# A nanobody against an antibiotic biosynthesis monooxygenase

The surface this nanobody covers is a helical stretch of its target, largely nonpolar but edged with basic side chains, together with the loop that follows it. The target is an antibiotic biosynthesis monooxygenase from Actinomycetota.

Target sequence: MIVVTEHRAGDDFLAPATQLLEVLAAAEGFISGQVGRSPDEPDIWIVSTRWRDVGSMRRGFGSFDAKVAAAPVMLSASDRVSAYEVLVQATPGELVDRSSDRA

Starting nanobody: QVQLQESGGGLVQPGGSLRLSCAASGDVDSIYFEGWYRQSPGKQRELVATIVGDDYTNHVYSVKGRFTISRENAKNAWYLQMNSLKPEDTGVYYCHAFSLTFGHSWGQGTQVTVSS

All structures here are predicted, and every effect on binding is computed from those models rather than measured. Numbering runs sequentially along each chain and follows no antibody scheme.

In the starting model, the binder's CDR1 residues Y32 and F33 lie along the target helices from F61 to M74. From CDR2, T50 meets target L75, and V52 meets target K67 and A71. In CDR3, L100 touches target F61, while L100 and H104 both hydrogen-bond to the backbone of the target loop. Mutations always refer to the binder, and each variant is built on and compared with the current lead, initially the starting nanobody.

## CDR1 and its neighbours on the helices

The variant with S30->I, Y32->R and F33->K ranks worse. No reliable complex is predicted, so its contacts cannot be read. S30 has no steady partner in the lead, but Y32 rests against target F61, K67 and A70, and F33 against target A70, A71 and M74. Two positive charges probably suit this mostly nonpolar surface poorly, especially beside a lysine.

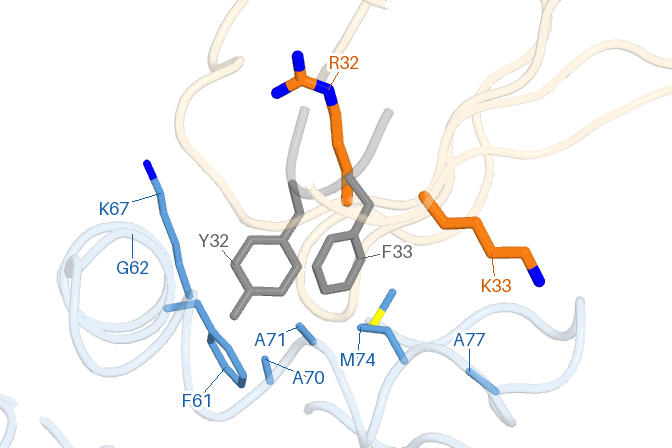
Y32->R and F33->K near target F61, K67, A70, A71 and M74, with old side chains gray, new ones orange and target residues blue. Dashes in these pictures mark polar contacts in a single prediction; the text follows the consensus of the predictions, so the two can differ.

Combining V52->I with F98->Y is expected to enhance affinity, and this becomes the current lead. The larger I52 keeps target K67 and A71 and adds V68. In CDR3, F98 only grazes target S82, whereas Y98 settles against target M74 and A77. Binder F33 meanwhile trades target M74 for K67. Either mutation could supply the gain.

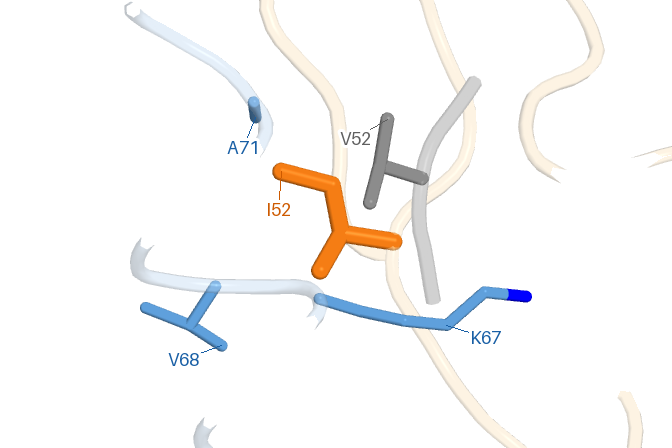
V52->I beside target K67, V68 and A71.

With Y32->R and L100->F, the modelled interface deteriorates sharply. The binder has no dependable placement. Both original residues lean on target F61 and make hydrogen bonds, so a charge at one position and a bulkier ring at the other may disturb the same patch from two sides.

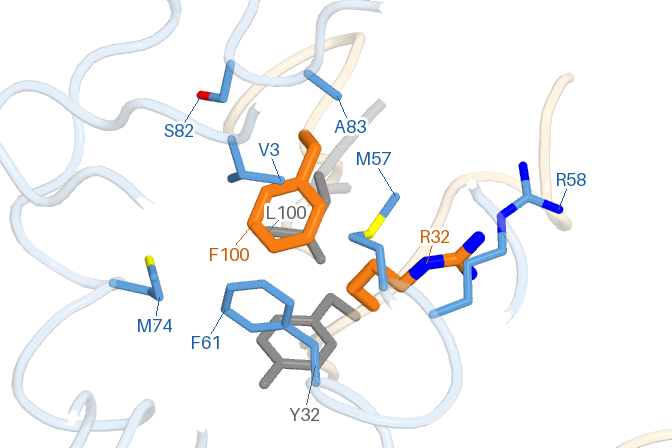
L100->F and Y32->R around target M57, R58, F61 and A83.

The pair F33->L and I52->L is predicted to be neutral, and the lead stays. F33 touches target K67, A70, A71 and L75, but L33 reaches only A71. Likewise, L52 retains only target V68. The thinner contacts do not explain the unchanged ranking, though both positions remain hydrophobic.

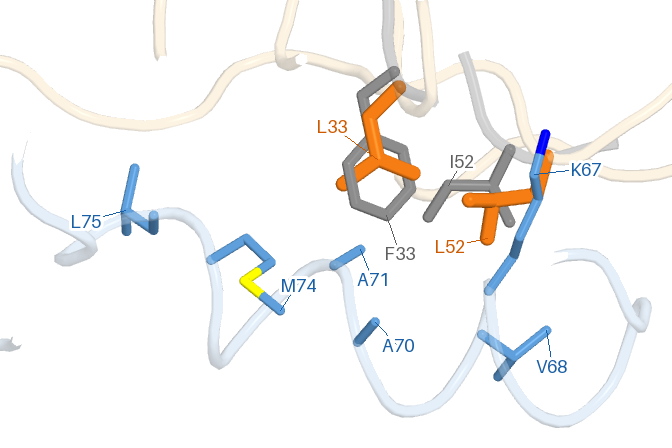
F33->L and I52->L facing target K67, V68, A70, A71 and L75.

Y32->M together with F102->R ranks better, and both are carried forward. M32 stays against target F61 and K67 but gives up the tyrosine's hydrogen bonds and its contact with target A70. Position 102 has no steady partner before or after. Nearby, binder F33 shifts from target K67 and A70 to M74, binder I52 swaps target A71 for F64, and binder Y56 gains target V68. A flexible methionine may let these loops settle differently, but its effect is not isolated.

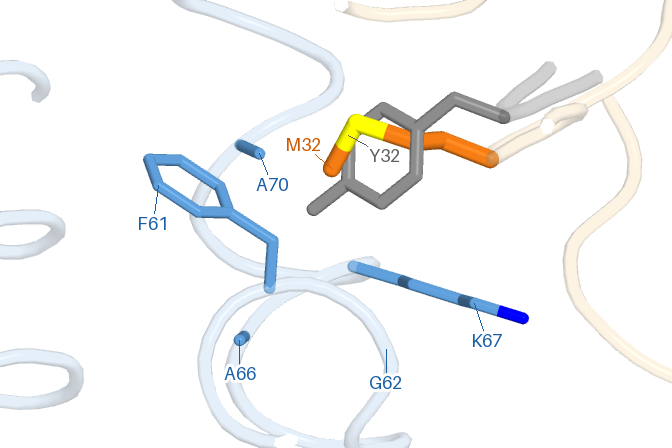
Y32->M beside target F61, K67 and A70.

## CDR3 and the centre of the interface

The triple mutation Y98->W, L100->Q and H104->W is predicted to be strongly deleterious. The model cannot place the binder with confidence. In the lead, Y98 covers target M74 and A77, L100 touches target V3 and F61, and H104 lies against target L75 while hydrogen-bonding to the A77 backbone. Two large rings and a polar amide may be more than this fit can absorb.

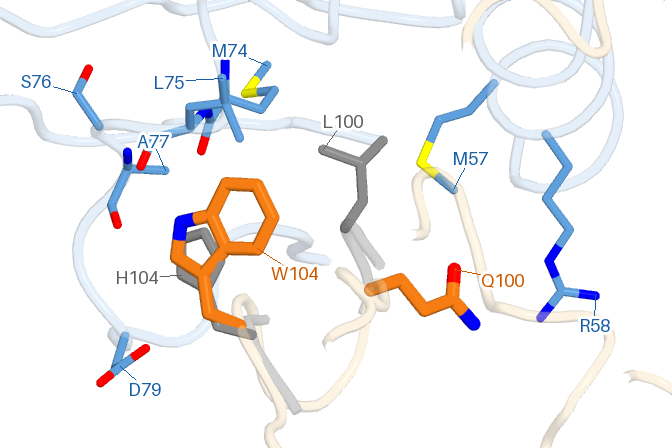
L100->Q and H104->W, laid onto the earlier design's pose, near target M57, R58, L75 and A77.

F33->R with Y98->K is expected to reduce affinity greatly. No trustworthy arrangement emerges. The two original rings share target M74, with F33 also covering target A71 and L75. Charged replacements would probably have to shed water there without finding a compensating partner.

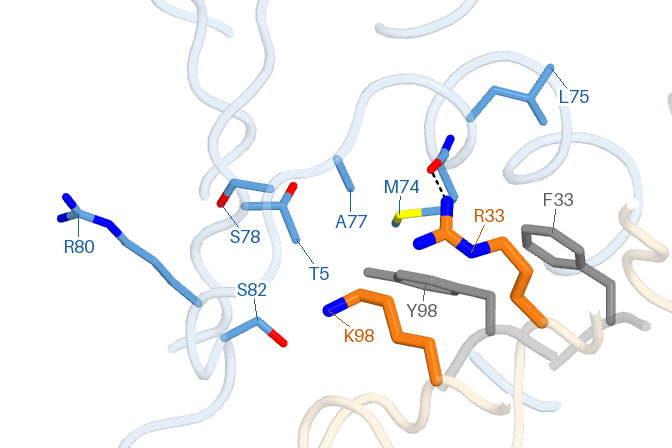
F33->R and Y98->K near target M74, L75 and A77.

On its own, I52->V improves the modelled interface and gives a new lead. Valine touches the same target residues as isoleucine, F64, K67 and V68, and the binder's framework residue L47 now reaches target L75. The smaller side chain may allow closer seating. This reversal also suggests that F98->Y drove the earlier paired gain, although the background has since changed.

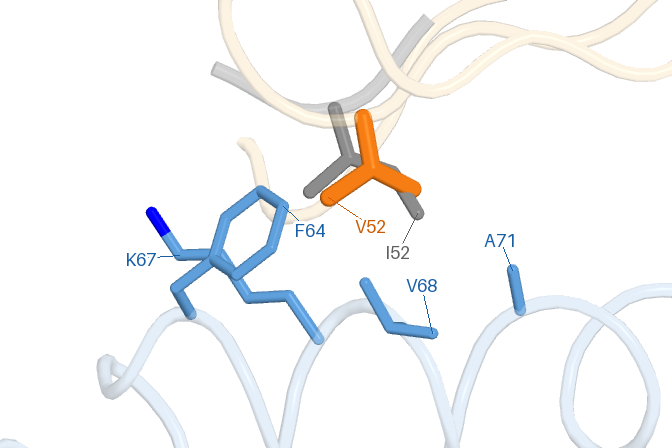
I52->V among target F64, K67, V68 and A71.

Introducing E34->A, S99->V and T101->A is predicted to be beneficial, and all three join the lead. Positions 34 and 99 have no steady target contact in either form. Unlike T101, A101 forms a backbone-to-backbone hydrogen bond with target S82. Binder L100 gives up its own bond to S82 and its contact with target V3, gaining target M57 and R58, while binder S30 now hydrogen-bonds to R58. The mutations may act through loop shape, and none can be credited alone.

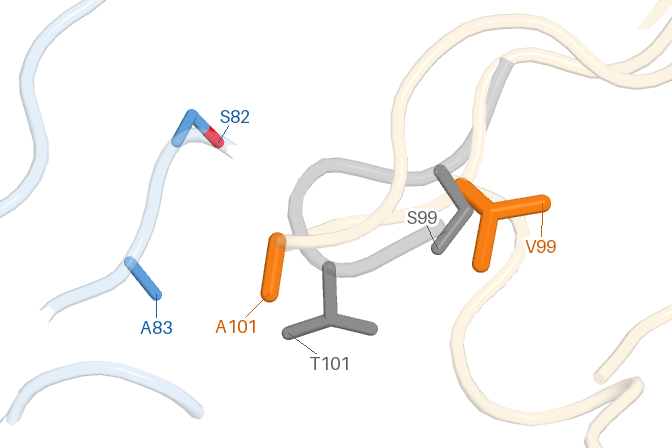
T101->A and S99->V near target S82 and A83.

The single mutation Y98->L ranks far worse. Leucine still touches target M74 but loses A77, and new contacts from binder T50 to target L75 and binder H104 to target D79 do not compensate. Hydrophobicity alone seems insufficient here, and the tyrosine's reach and flat shape probably matter.

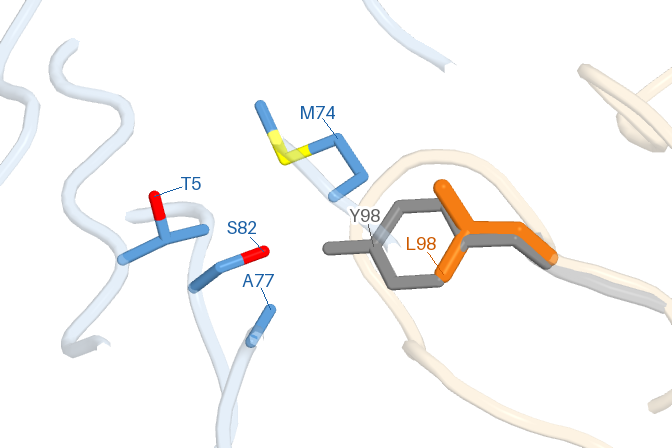
Y98->L near target T5, M74, A77 and S82.

When D27->E accompanies F33->R, the modelled interface deteriorates severely. Its geometry is too uncertain to interpret. D27 has no steady partner and its change is conservative, so suspicion falls on replacing the ring that covers target A71, M74 and L75. That fits the other variants with a basic residue at 33.

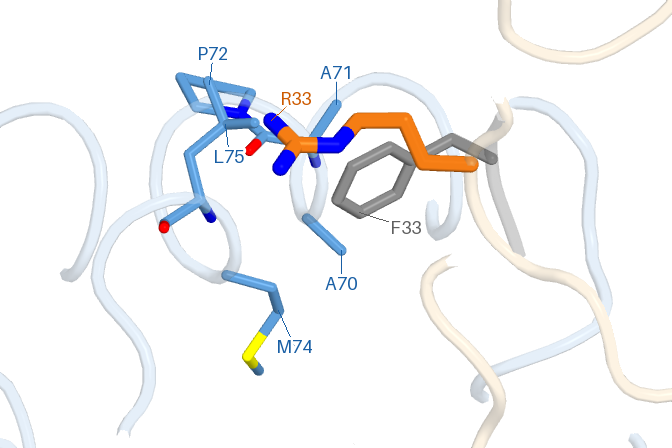
F33->R, laid onto the earlier design's pose, beside target A71, M74 and L75.

## The CDR3 loop and the CDR2 edge

S30->R, T50->M and L100->Y together are expected to reduce affinity substantially. M50 reaches target A71 and L75, where threonine only brushes L75. However, R30 loses the hydrogen bond to target R58, and Y100 keeps target M57 and R58 but loses F61. Binder V52 and Y56 also leave target F64, which binder T57 picks up, and Y56 loses target V68. The bulkier residues may push the binder out of register.

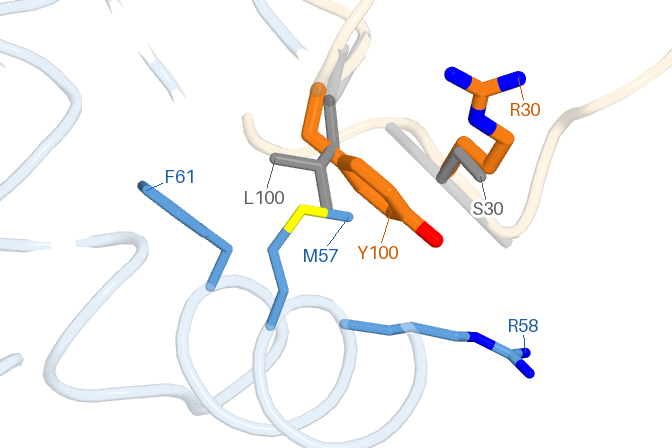
L100->Y and S30->R near target M57, R58 and F61.

A variant carrying L100->V and A101->V ranks worse. The shorter V100 holds target M57 and F61 but no longer reaches R58. V101 touches target A83, yet the backbone bond to target S82 disappears. Two branched residues close to the backbone may constrain the loop unfavourably.

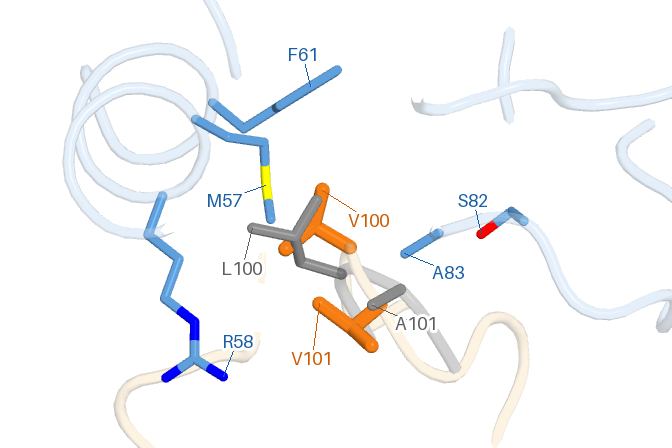
L100->V and A101->V near target M57, R58, F61, S82 and A83.

D27->E paired with Y56->W is predicted to be deleterious. Position 27 still has no steady partner, and W56 meets target F64 and V68 just as tyrosine does. The contacts leave this loss unexplained.

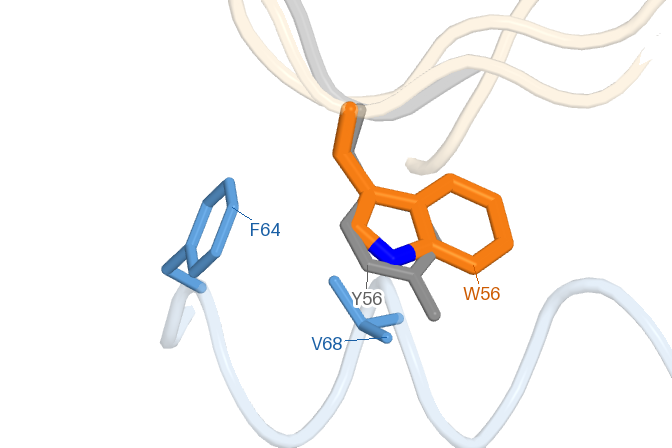
Y56->W against target F64 and V68.

L100->E plus A101->L ranks far worse. E100 forms a salt bridge with target R58 but abandons M57 and F61. L101 touches target M57 and A83 while losing the backbone bond to S82. An ion pair, with its cost of shedding water, apparently cannot repay these losses.

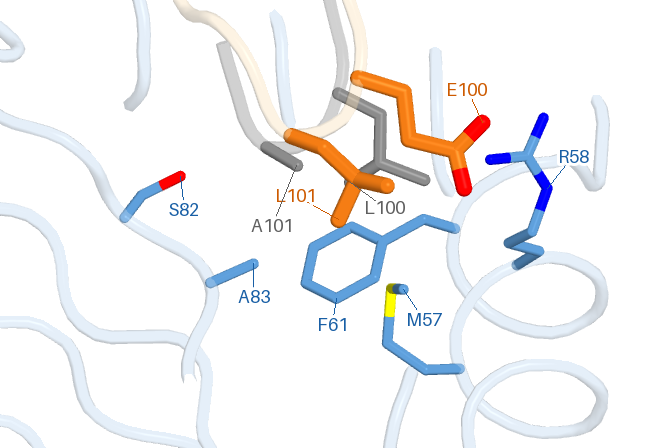
A101->L and L100->E near target M57, R58, F61, S82 and A83.

With G53->D, Y98->W and L100->D, affinity is expected to fall steeply. D53 forms a salt bridge with target K67, where glycine only skims F64, and D100 forms one with target R58. W98 keeps target M74 and A77 and adds T5, while binder F33 gains target A70. Against this, position 100 loses target M57 and F61, and the hydrogen bonds from binder S30 and A101 vanish. These losses probably outweigh the added contacts.

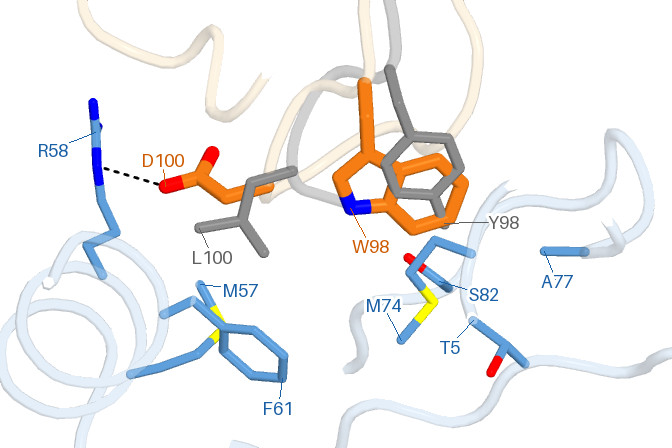
Y98->W and L100->D near target T5, M57, R58, F61, M74 and A77.

Y98->E alone is predicted to be strongly deleterious. Glutamate retains target M74 but not A77, even as binder T50 gains target L75. As with leucine, the ring's coverage is lost, and here a charge also sits against a nonpolar side chain.

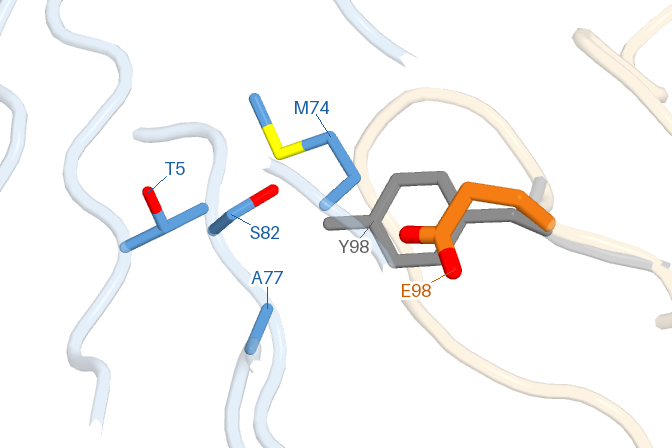
Y98->E near target T5, M74, A77 and S82.

Under G53->Y and A101->S, the modelled interface deteriorates. Y53 lies against target F64 and K67, and S101 keeps the backbone bond to target S82 while adding A83. Yet binder V52 loses target F64, and binder L100 loses target M57. The new side chains may be displacing useful neighbours.

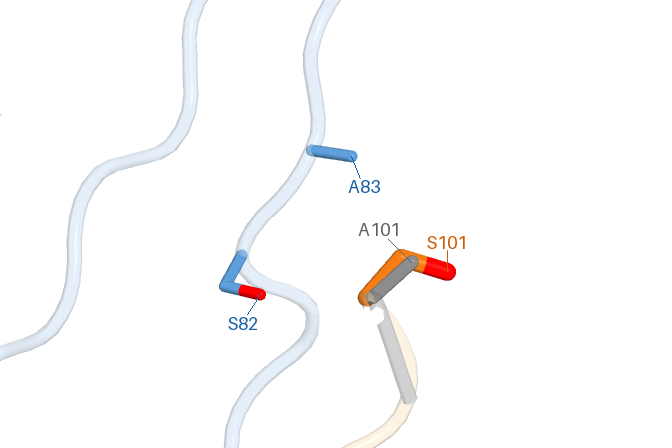
A101->S beside target S82 and A83.

## The whole interface

The best design is the lead that acquires E34->A, S99->V and T101->A. It also carries Y32->M, F98->Y and F102->R, with position 52 back at valine. It ranks far better than the starting nanobody, and its interface is predicted with confidence.

Final nanobody: QVQLQESGGGLVQPGGSLRLSCAASGDVDSIMFAGWYRQSPGKQRELVATIVGDDYTNHVYSVKGRFTISRENAKNAWYLQMNSLKPEDTGVYYCHAYVLARGHSWGQGTQVTVSS

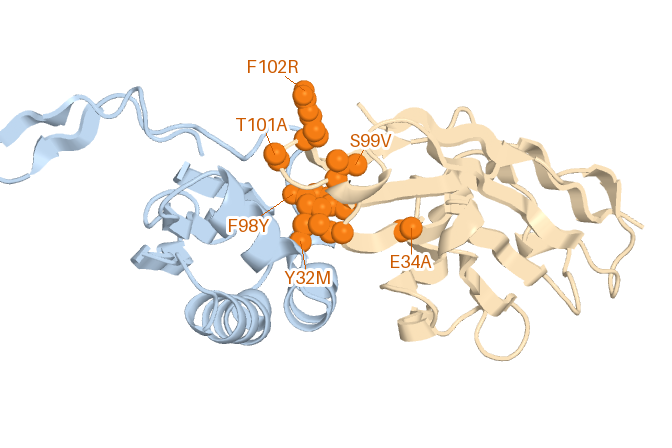
The final complex, with the target pale blue, the binder pale orange and side chains that differ from the start as orange spheres.

## What this target wants from a binder

The predictions favor mostly nonpolar coverage of the helices. Tyrosine at binder position 98, spanning target M74 and A77, has the clearest support, since leucine and glutamate each rank far worse. Position 33 suits a hydrophobic residue such as phenylalanine over target A71, M74 and L75, with binder L47 also meeting L75. Binder M32 covers target F61 and K67, while a compact V52 and the ring of Y56 share target F64 and V68.

At binder position 100, the models favor leucine across target M57, R58 and F61. Every replacement ranks lower, though always alongside other mutations. Hydrogen bonds secure the margins: binder S30 to target R58, a small A101 to the target S82 backbone, and H104 to the target A77 backbone.

The predictions argue against basic residues at binder positions 32 and 33, charge at 98, and extra bulk at 53, 100 or 101, although much of that evidence comes from combined mutations. They also discourage trading nonpolar contacts and hydrogen bonds for salt bridges to target R58 or K67.